Side-chain swaps in a nanobody aimed at an HTH marR-type protein

The target was an HTH marR-type domain-containing protein from Euryarchaeota: MNTNDFTSTQLAIIALLTAKDIHGKDFAPIPGRIHLIKEVFAFKKTDIGNGLLDELEFEPDNFGPFDETIFAAIDELNDAKLVKFVKLNRHSKIELTEKGKDIANEIWKKLRNDIKAIIEYIKVNFNHISSEKLLDKIYSLYPEMAKNSVSKVAKKYQY

The starting nanobody, numbered sequentially along its chain, was: QVQLQESGGGLVQPGGSLRLSCIASGRTSSLSDMGWFRQVPGKERTFVSGIELGSGDTYYVNSVKGRFTISRDRAKNTVYLQMNSLKPEDTAVYYCAANDEDYAREYWGQGTQVTVSS

Here is the predicted structure of the unmutated complex.
Amino acid sequence: MNTNDFTSTQLAIIALLTAKDIHGKDFAPIPGRIHLIKEVFAFKKTDIGNGLLDELEFEPDNFGPFDETIFAAIDELNDAKLVKFVKLNRHSKIELTEKGKDIANEIWKKLRNDIKAIIEYIKVNFNHISSEKLLDKIYSLYPEMAKNSVSKVAKKYQY
Amino acid sequence: QVQLQESGGGLVQPGGSLRLSCIASGRTSSLSDMGWFRQVPGKERTFVSGIELGSGDTYYVNSVKGRFTISRDRAKNTVYLQMNSLKPEDTAVYYCAANDEDYAREYWGQGTQVTVSS
């Protein structure tokens, strides 16, 4: 497989799963679907990520299609045996399989250095924090994401 | 994987009351919050009230504080919105919403019409 076999969303997910975390660990798992969504969103909000993730269109008042596109991408990677979900309490960690790591290494080698730097920055800053702190940080920076969420955390940033 | 079913909407005079119900079914154990939005035709959907299912903490948009009360029945996976002192401005389709922590997802019901009219 090569980069032409993947959507830009799938490539971003693979890159996030490949990148070192704050502890310097290669292939550090993403702690759950909340982290996955918000890390992809953080990449989309950069100039480079916005241009690369053109299939991730959203309206300010409707993030459903954005989230569903990411869910479809991770499910396709799971169906292809490149990622796996590892249950931990009521959350599932997302990590590359051994087959997925081999493919991810080839993809990572071909990525531009500015893309690698952005992905590593996101992984280092977001992947280790709790879901609550992550949501708090994202909603403070991007209040528009909170508009269509019923969650208590989202509501403190809408006004 | 989660289905939300609203009921309790209808026609009521100003100053009247209605109680909306929302029953959640399916994979409900990972829901963190439930609540209500409303939509007037031609306008965007806006938040009304929510409840954090673990703590029971409730929260409201300012225009409904003191008039609307959200509550829950854990055994039935149901939330209620008691709407008192209804005004014509409260006329809207009311949507139940739930946040699924495991899937980072919001679920929506089909909506129930509330009409406050003389």

Every structure and outcome here reflects a model's prediction of the interface, not a lab measurement.

The variant containing D33T, in the binder's CDR1, was predicted to bind more loosely than the starting design. Neither had a reliable pose on the target, so no contact could explain the difference.

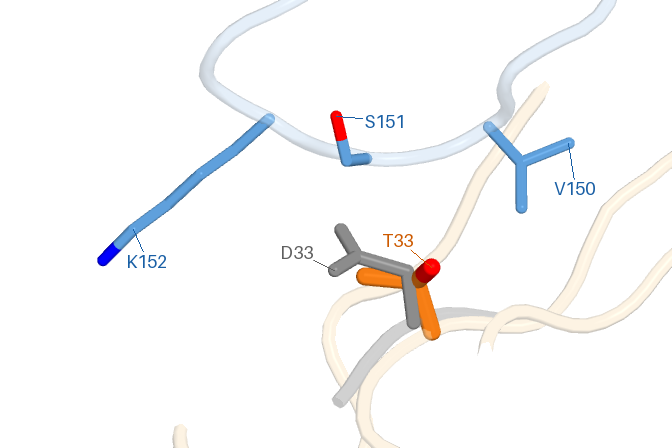
D33T near the target's V150, S151 and K152, with the old side chain gray, the new one orange and target residues blue. Dashes in these pictures mark polar contacts in a single prediction; the discussion ignores those that don't recur across predictions.

G50V in CDR2 and E101R in CDR3 together left the nanobody a weaker predicted binder. They added bulk and reversed a charge, but the pose remained uncertain and neither swap could be singled out.

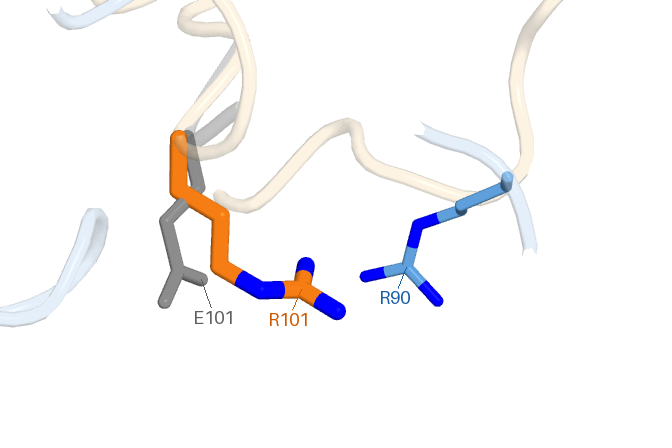
E101R and the target's R90, with the old binder overlaid on the new pose.

For predicted binding, pairing M34L in CDR1 with E52Y in CDR2 was harmful. One swap exchanged similar hydrophobic residues and the other replaced an acid with an aromatic ring, again without a dependable pose.

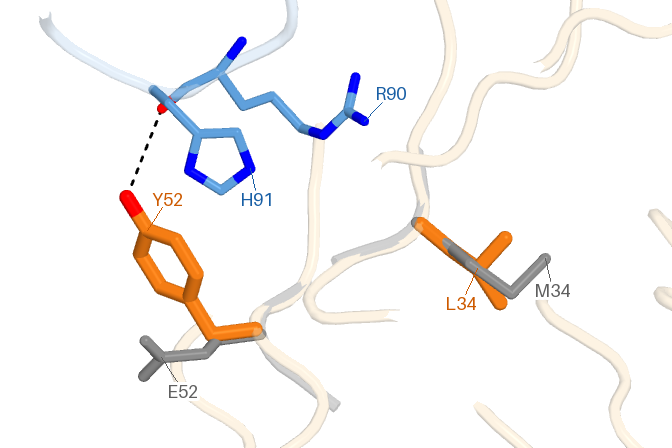
E52Y and M34L with the target's R90 and H91, the old binder overlaid on the new pose.

The sequence containing G35N, in CDR1, was expected to bind more loosely. It put a polar side chain where there had been none, but the model still could not place the nanobody with confidence.

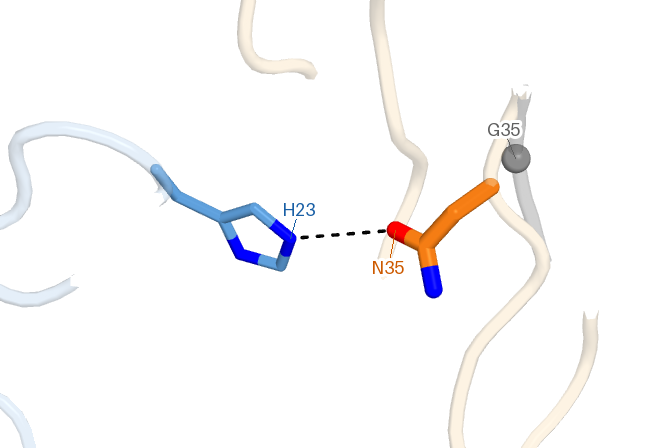
G35N and the target's H23, with the old binder overlaid on the new pose.

G50Y left the nanobody a weaker binder in the prediction. A large ring at this CDR2 position did not settle the pose either, and the starting sequence remained the best design so far.

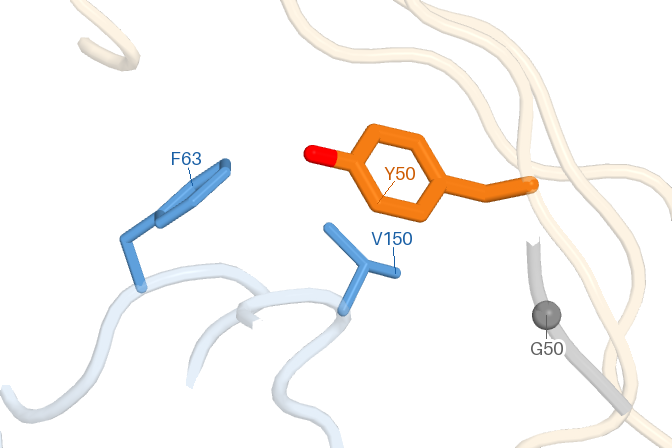
G50Y with the target's F63 and V150.

For predicted binding, D102E in CDR3 was highly beneficial. The nanobody now had a confident pose, in which its E102 formed a salt bridge and a backbone hydrogen bond with the target's R33, packed against H91 and hydrogen-bonded to S92. Glutamate has the same charge as aspartate but is one carbon longer, and that reach probably let it engage both the helix carrying R33 and the strand carrying S92. This became the best design so far.

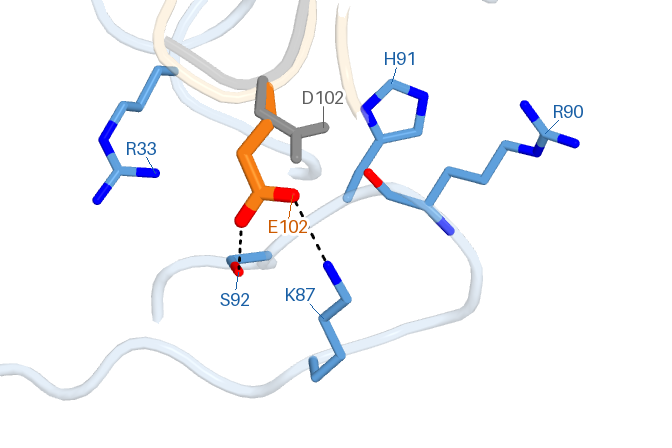
D102E among the target's R33, K87, R90, H91 and S92.

On this new background, the variant containing D33T was predicted to bind much more loosely. The binder's D33 had rested against the target's V150 and S151 and hydrogen-bonded to the backbone of K152. Threonine kept only the V150 contact, and the salt bridge from the binder's E52 to K152 disappeared too. New contacts with the target's N62 apparently did not compensate, suggesting that aspartate helped hold this stretch of the target in place.

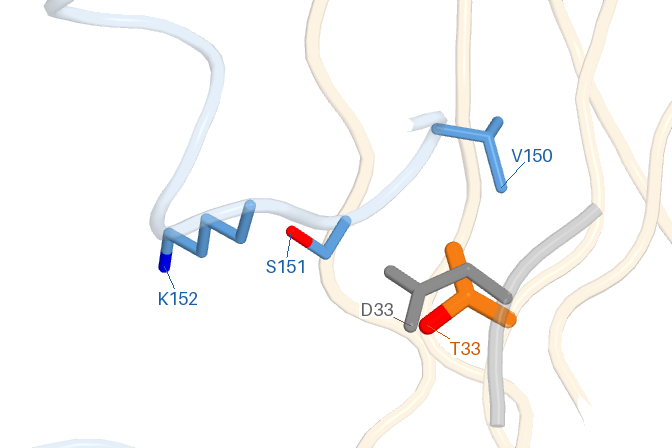
D33T beside the target's V150, S151 and K152.

D33T combined with E106Q, in CDR3, left the nanobody a weaker predicted binder. Again the hydrogen bond and salt bridge to the target's K152 were lost. The binder's E106 had lain against the target's F63, S149 and V150, bonding to the V150 backbone, whereas Q106 kept F63 and bonded to the backbone of N148. The drop was smaller than with D33T alone, so glutamine may have softened it.

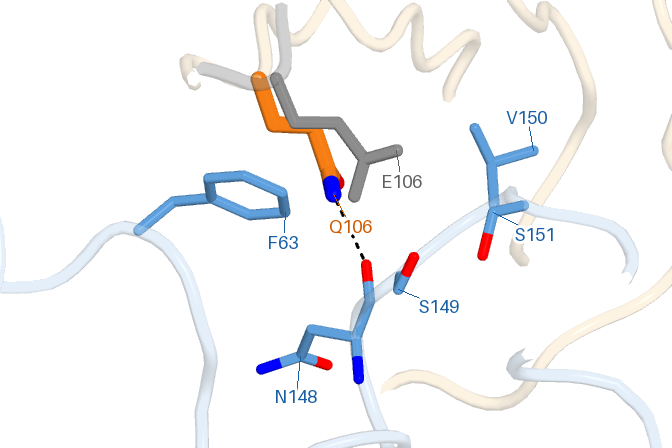
E106Q with the target's F63, N148, S149, V150 and S151.

For predicted binding, S55D in CDR2 together with E106Q was beneficial. With D33 still present, the binder's Q106 retained the packing against the target's F63, S149 and V150 and hydrogen-bonded to the backbones of both N148 and V150. An amide can donate as well as accept hydrogen bonds, which plausibly suits an exposed loop backbone. Position 55 made no lasting contact before or after, but neither swap was tested alone, so the credit could not be divided. Both were carried forward in the new best design so far.

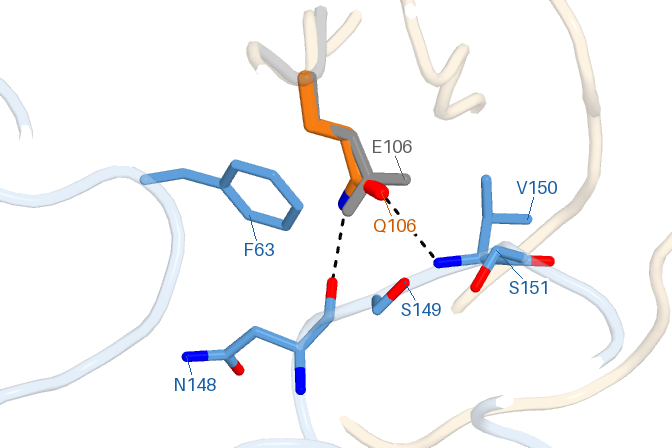
E106Q alongside the target's F63 and residues N148 through S151.

The sequence containing Y103F, in CDR3, was predicted to bind about as tightly. Both rings packed against the target's R33, suggesting that the tyrosine hydroxyl added little. The swap was not kept.

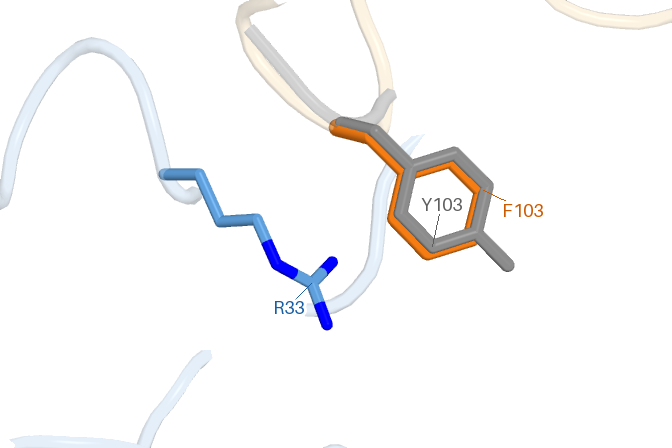
Y103F next to the target's R33.

E52D with Q106Y left the nanobody a much weaker predicted binder. The binder's E52 had packed against the target's K152 and formed a salt bridge with it, while the shorter aspartate made no steady contact. Y106 lay against the target's N148 and S149 but gave up both backbone hydrogen bonds and the packing on F63 and V150. The binder's D33 also lost its bond to K152. Either swap could have driven the decline.

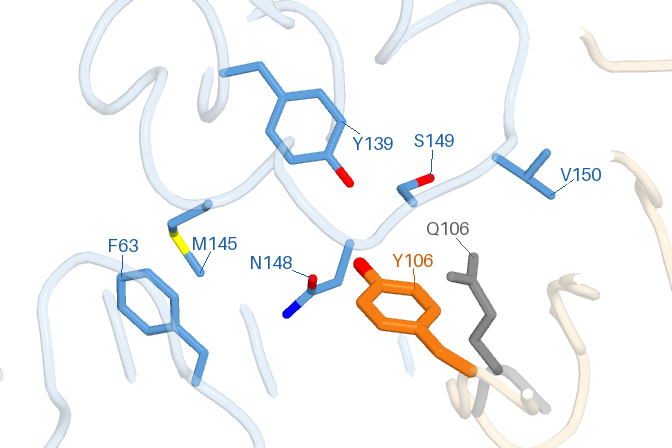
Q106Y with the target's F63, Y139, M145, N148, S149 and V150.

For predicted binding, G35L was very harmful. The binder's glycine had only grazed the target's V150, and with leucine there was no longer a reliable pose. Leucine might look like a natural partner for valine, but there was probably no room for it.

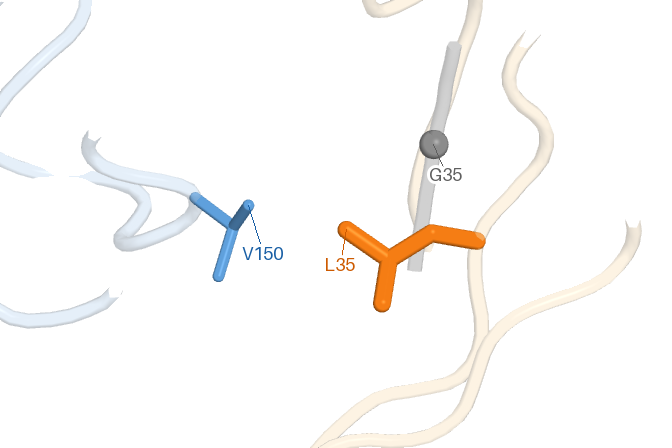
G35L near the target's V150.

The variant containing E52Y and E102L was expected to bind far more loosely, and its pose became uncertain. The swaps removed two acids that had paired with the target's K152 and R33, respectively. Neither replacement could form a salt bridge, and leucine's side chain could not hydrogen-bond to the target's S92. Those losses were a likely cause, though their shares were unknown.

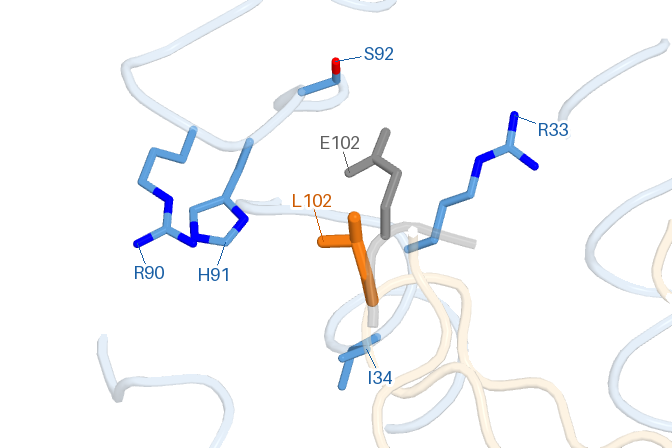
E102L among the target's R33, I34, R90, H91 and S92.

A98G and N99D, both in CDR3, left the nanobody a much weaker binder in the model. Position 98 just brushed the target's V150 either way. N99 had made only glancing contacts, while D99 hydrogen-bonded to the target's S149 and the backbones of V150 and S151. However, the binder's A97 and Q106 both lost hold of V150. The new bonds may have come at the expense of a better arrangement, or glycine may have loosened the loop.

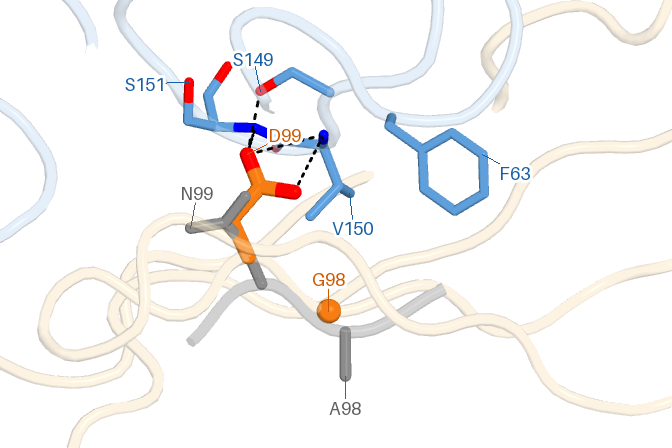
N99D and A98G with the target's F63, S149, V150 and S151.

For predicted binding, D33T with E101D was very harmful. Either acid at the binder's position 101 packed against the target's I34. T33 still touched V150 and S151 but once more lacked the hydrogen bond to the K152 backbone, although the binder's E52 picked one up. The binder's A97 and Q106 also stopped packing against V150. This fitted the earlier D33T results, leaving the effect of E101D unresolved.

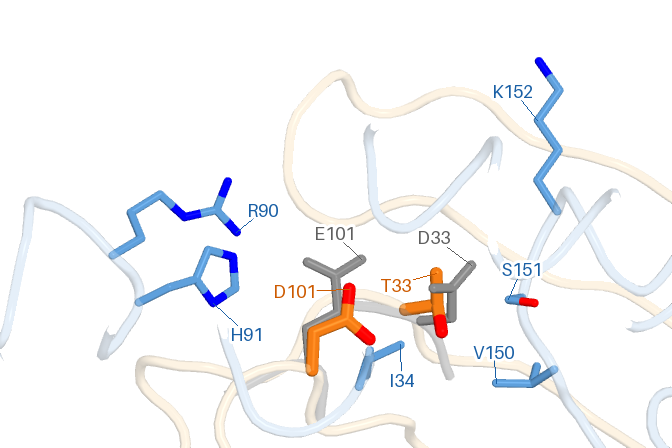
D33T and E101D with the target's I34, R90, H91, V150, S151 and K152.

The sequence containing Y59I, in CDR2, was predicted to bind much more loosely. The binder's tyrosine had hydrogen-bonded to the backbones of the target's V150 and K152 while packing against S151, K152 and K155. Isoleucine offers neither the hydroxyl nor the long, flat ring, which probably explains why no trustworthy pose remained.

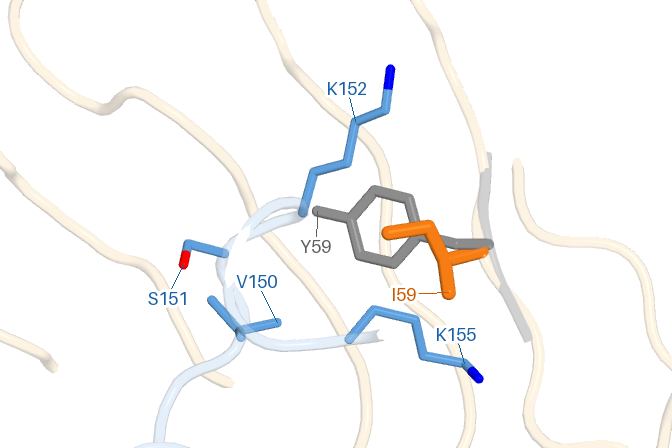
Y59I with the target's V150, S151, K152 and K155, the variant overlaid on the earlier design's pose.

Q106R left the nanobody a far weaker predicted binder, also without a dependable pose. Glutamine had fitted against the target's F63 and bonded to the backbones of N148 and V150. Arginine may have been too long for that space, and its positive charge may have sat poorly near the target's lysines.

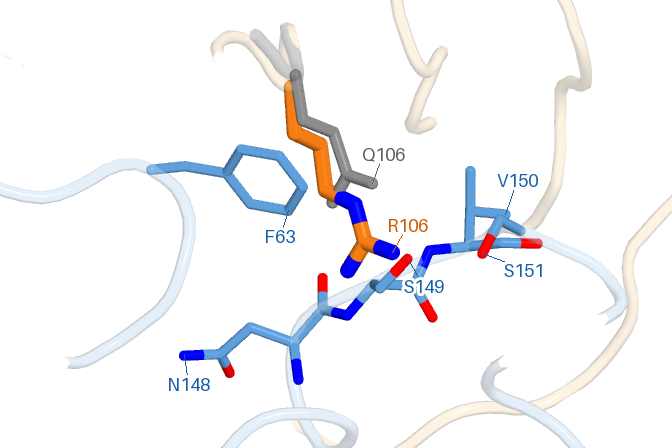
Q106R with the target's F63 and N148 through S151, the variant overlaid on the earlier design's pose.

The best design overall carried S55D, D102E and E106Q. It had a confident modelled interface and was predicted to bind far better than the start.

Its sequence was: QVQLQESGGGLVQPGGSLRLSCIASGRTSSLSDMGWFRQVPGKERTFVSGIELGDGDTYYVNSVKGRFTISRDRAKNTVYLQMNSLKPEDTAVYYCAANDEEYARQYWGQGTQVTVSS

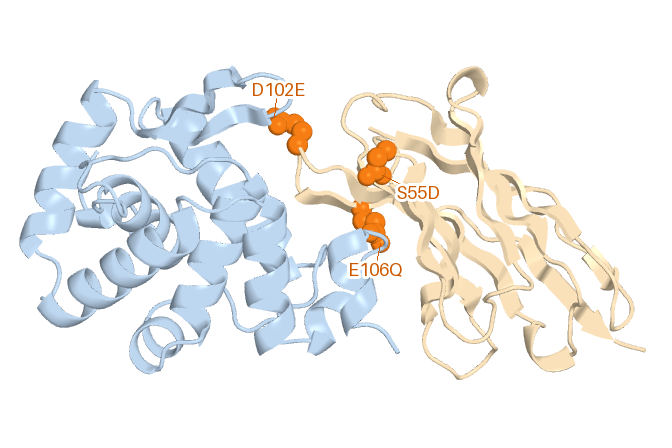
The final complex, with the target pale blue, the binder pale orange and side chains that differ from the start as orange spheres.

The predictions favor a binder that holds two parts of this target. Around the target's R33, H91 and S92, they favor glutamate at binder position 102 over the shorter aspartate. Either tyrosine or phenylalanine serves at 103, while the neighboring A104 packs against the target's I34 and F71 and the binder's R105 pairs with the target's E68.

Along the target's N148 to K155, they favor side chains that bond to exposed backbone: aspartate at binder position 33, tyrosine at 59 and glutamine at 106. The binder's E52 and D57 meet the charge of the target's K152. The framework contributes as well, with F37 against the target's V150, E44 paired with K147, and F47 against K155 and Q158.

The predictions argue against threonine at binder position 33, isoleucine at 59, arginine at 106 and added bulk at the glycines at 35 and 50. Variants that gave up the glutamate at 52 also fared poorly, though always alongside another swap. New contacts were no guarantee of better predicted binding when they displaced the existing hold on the target's V150 and K152.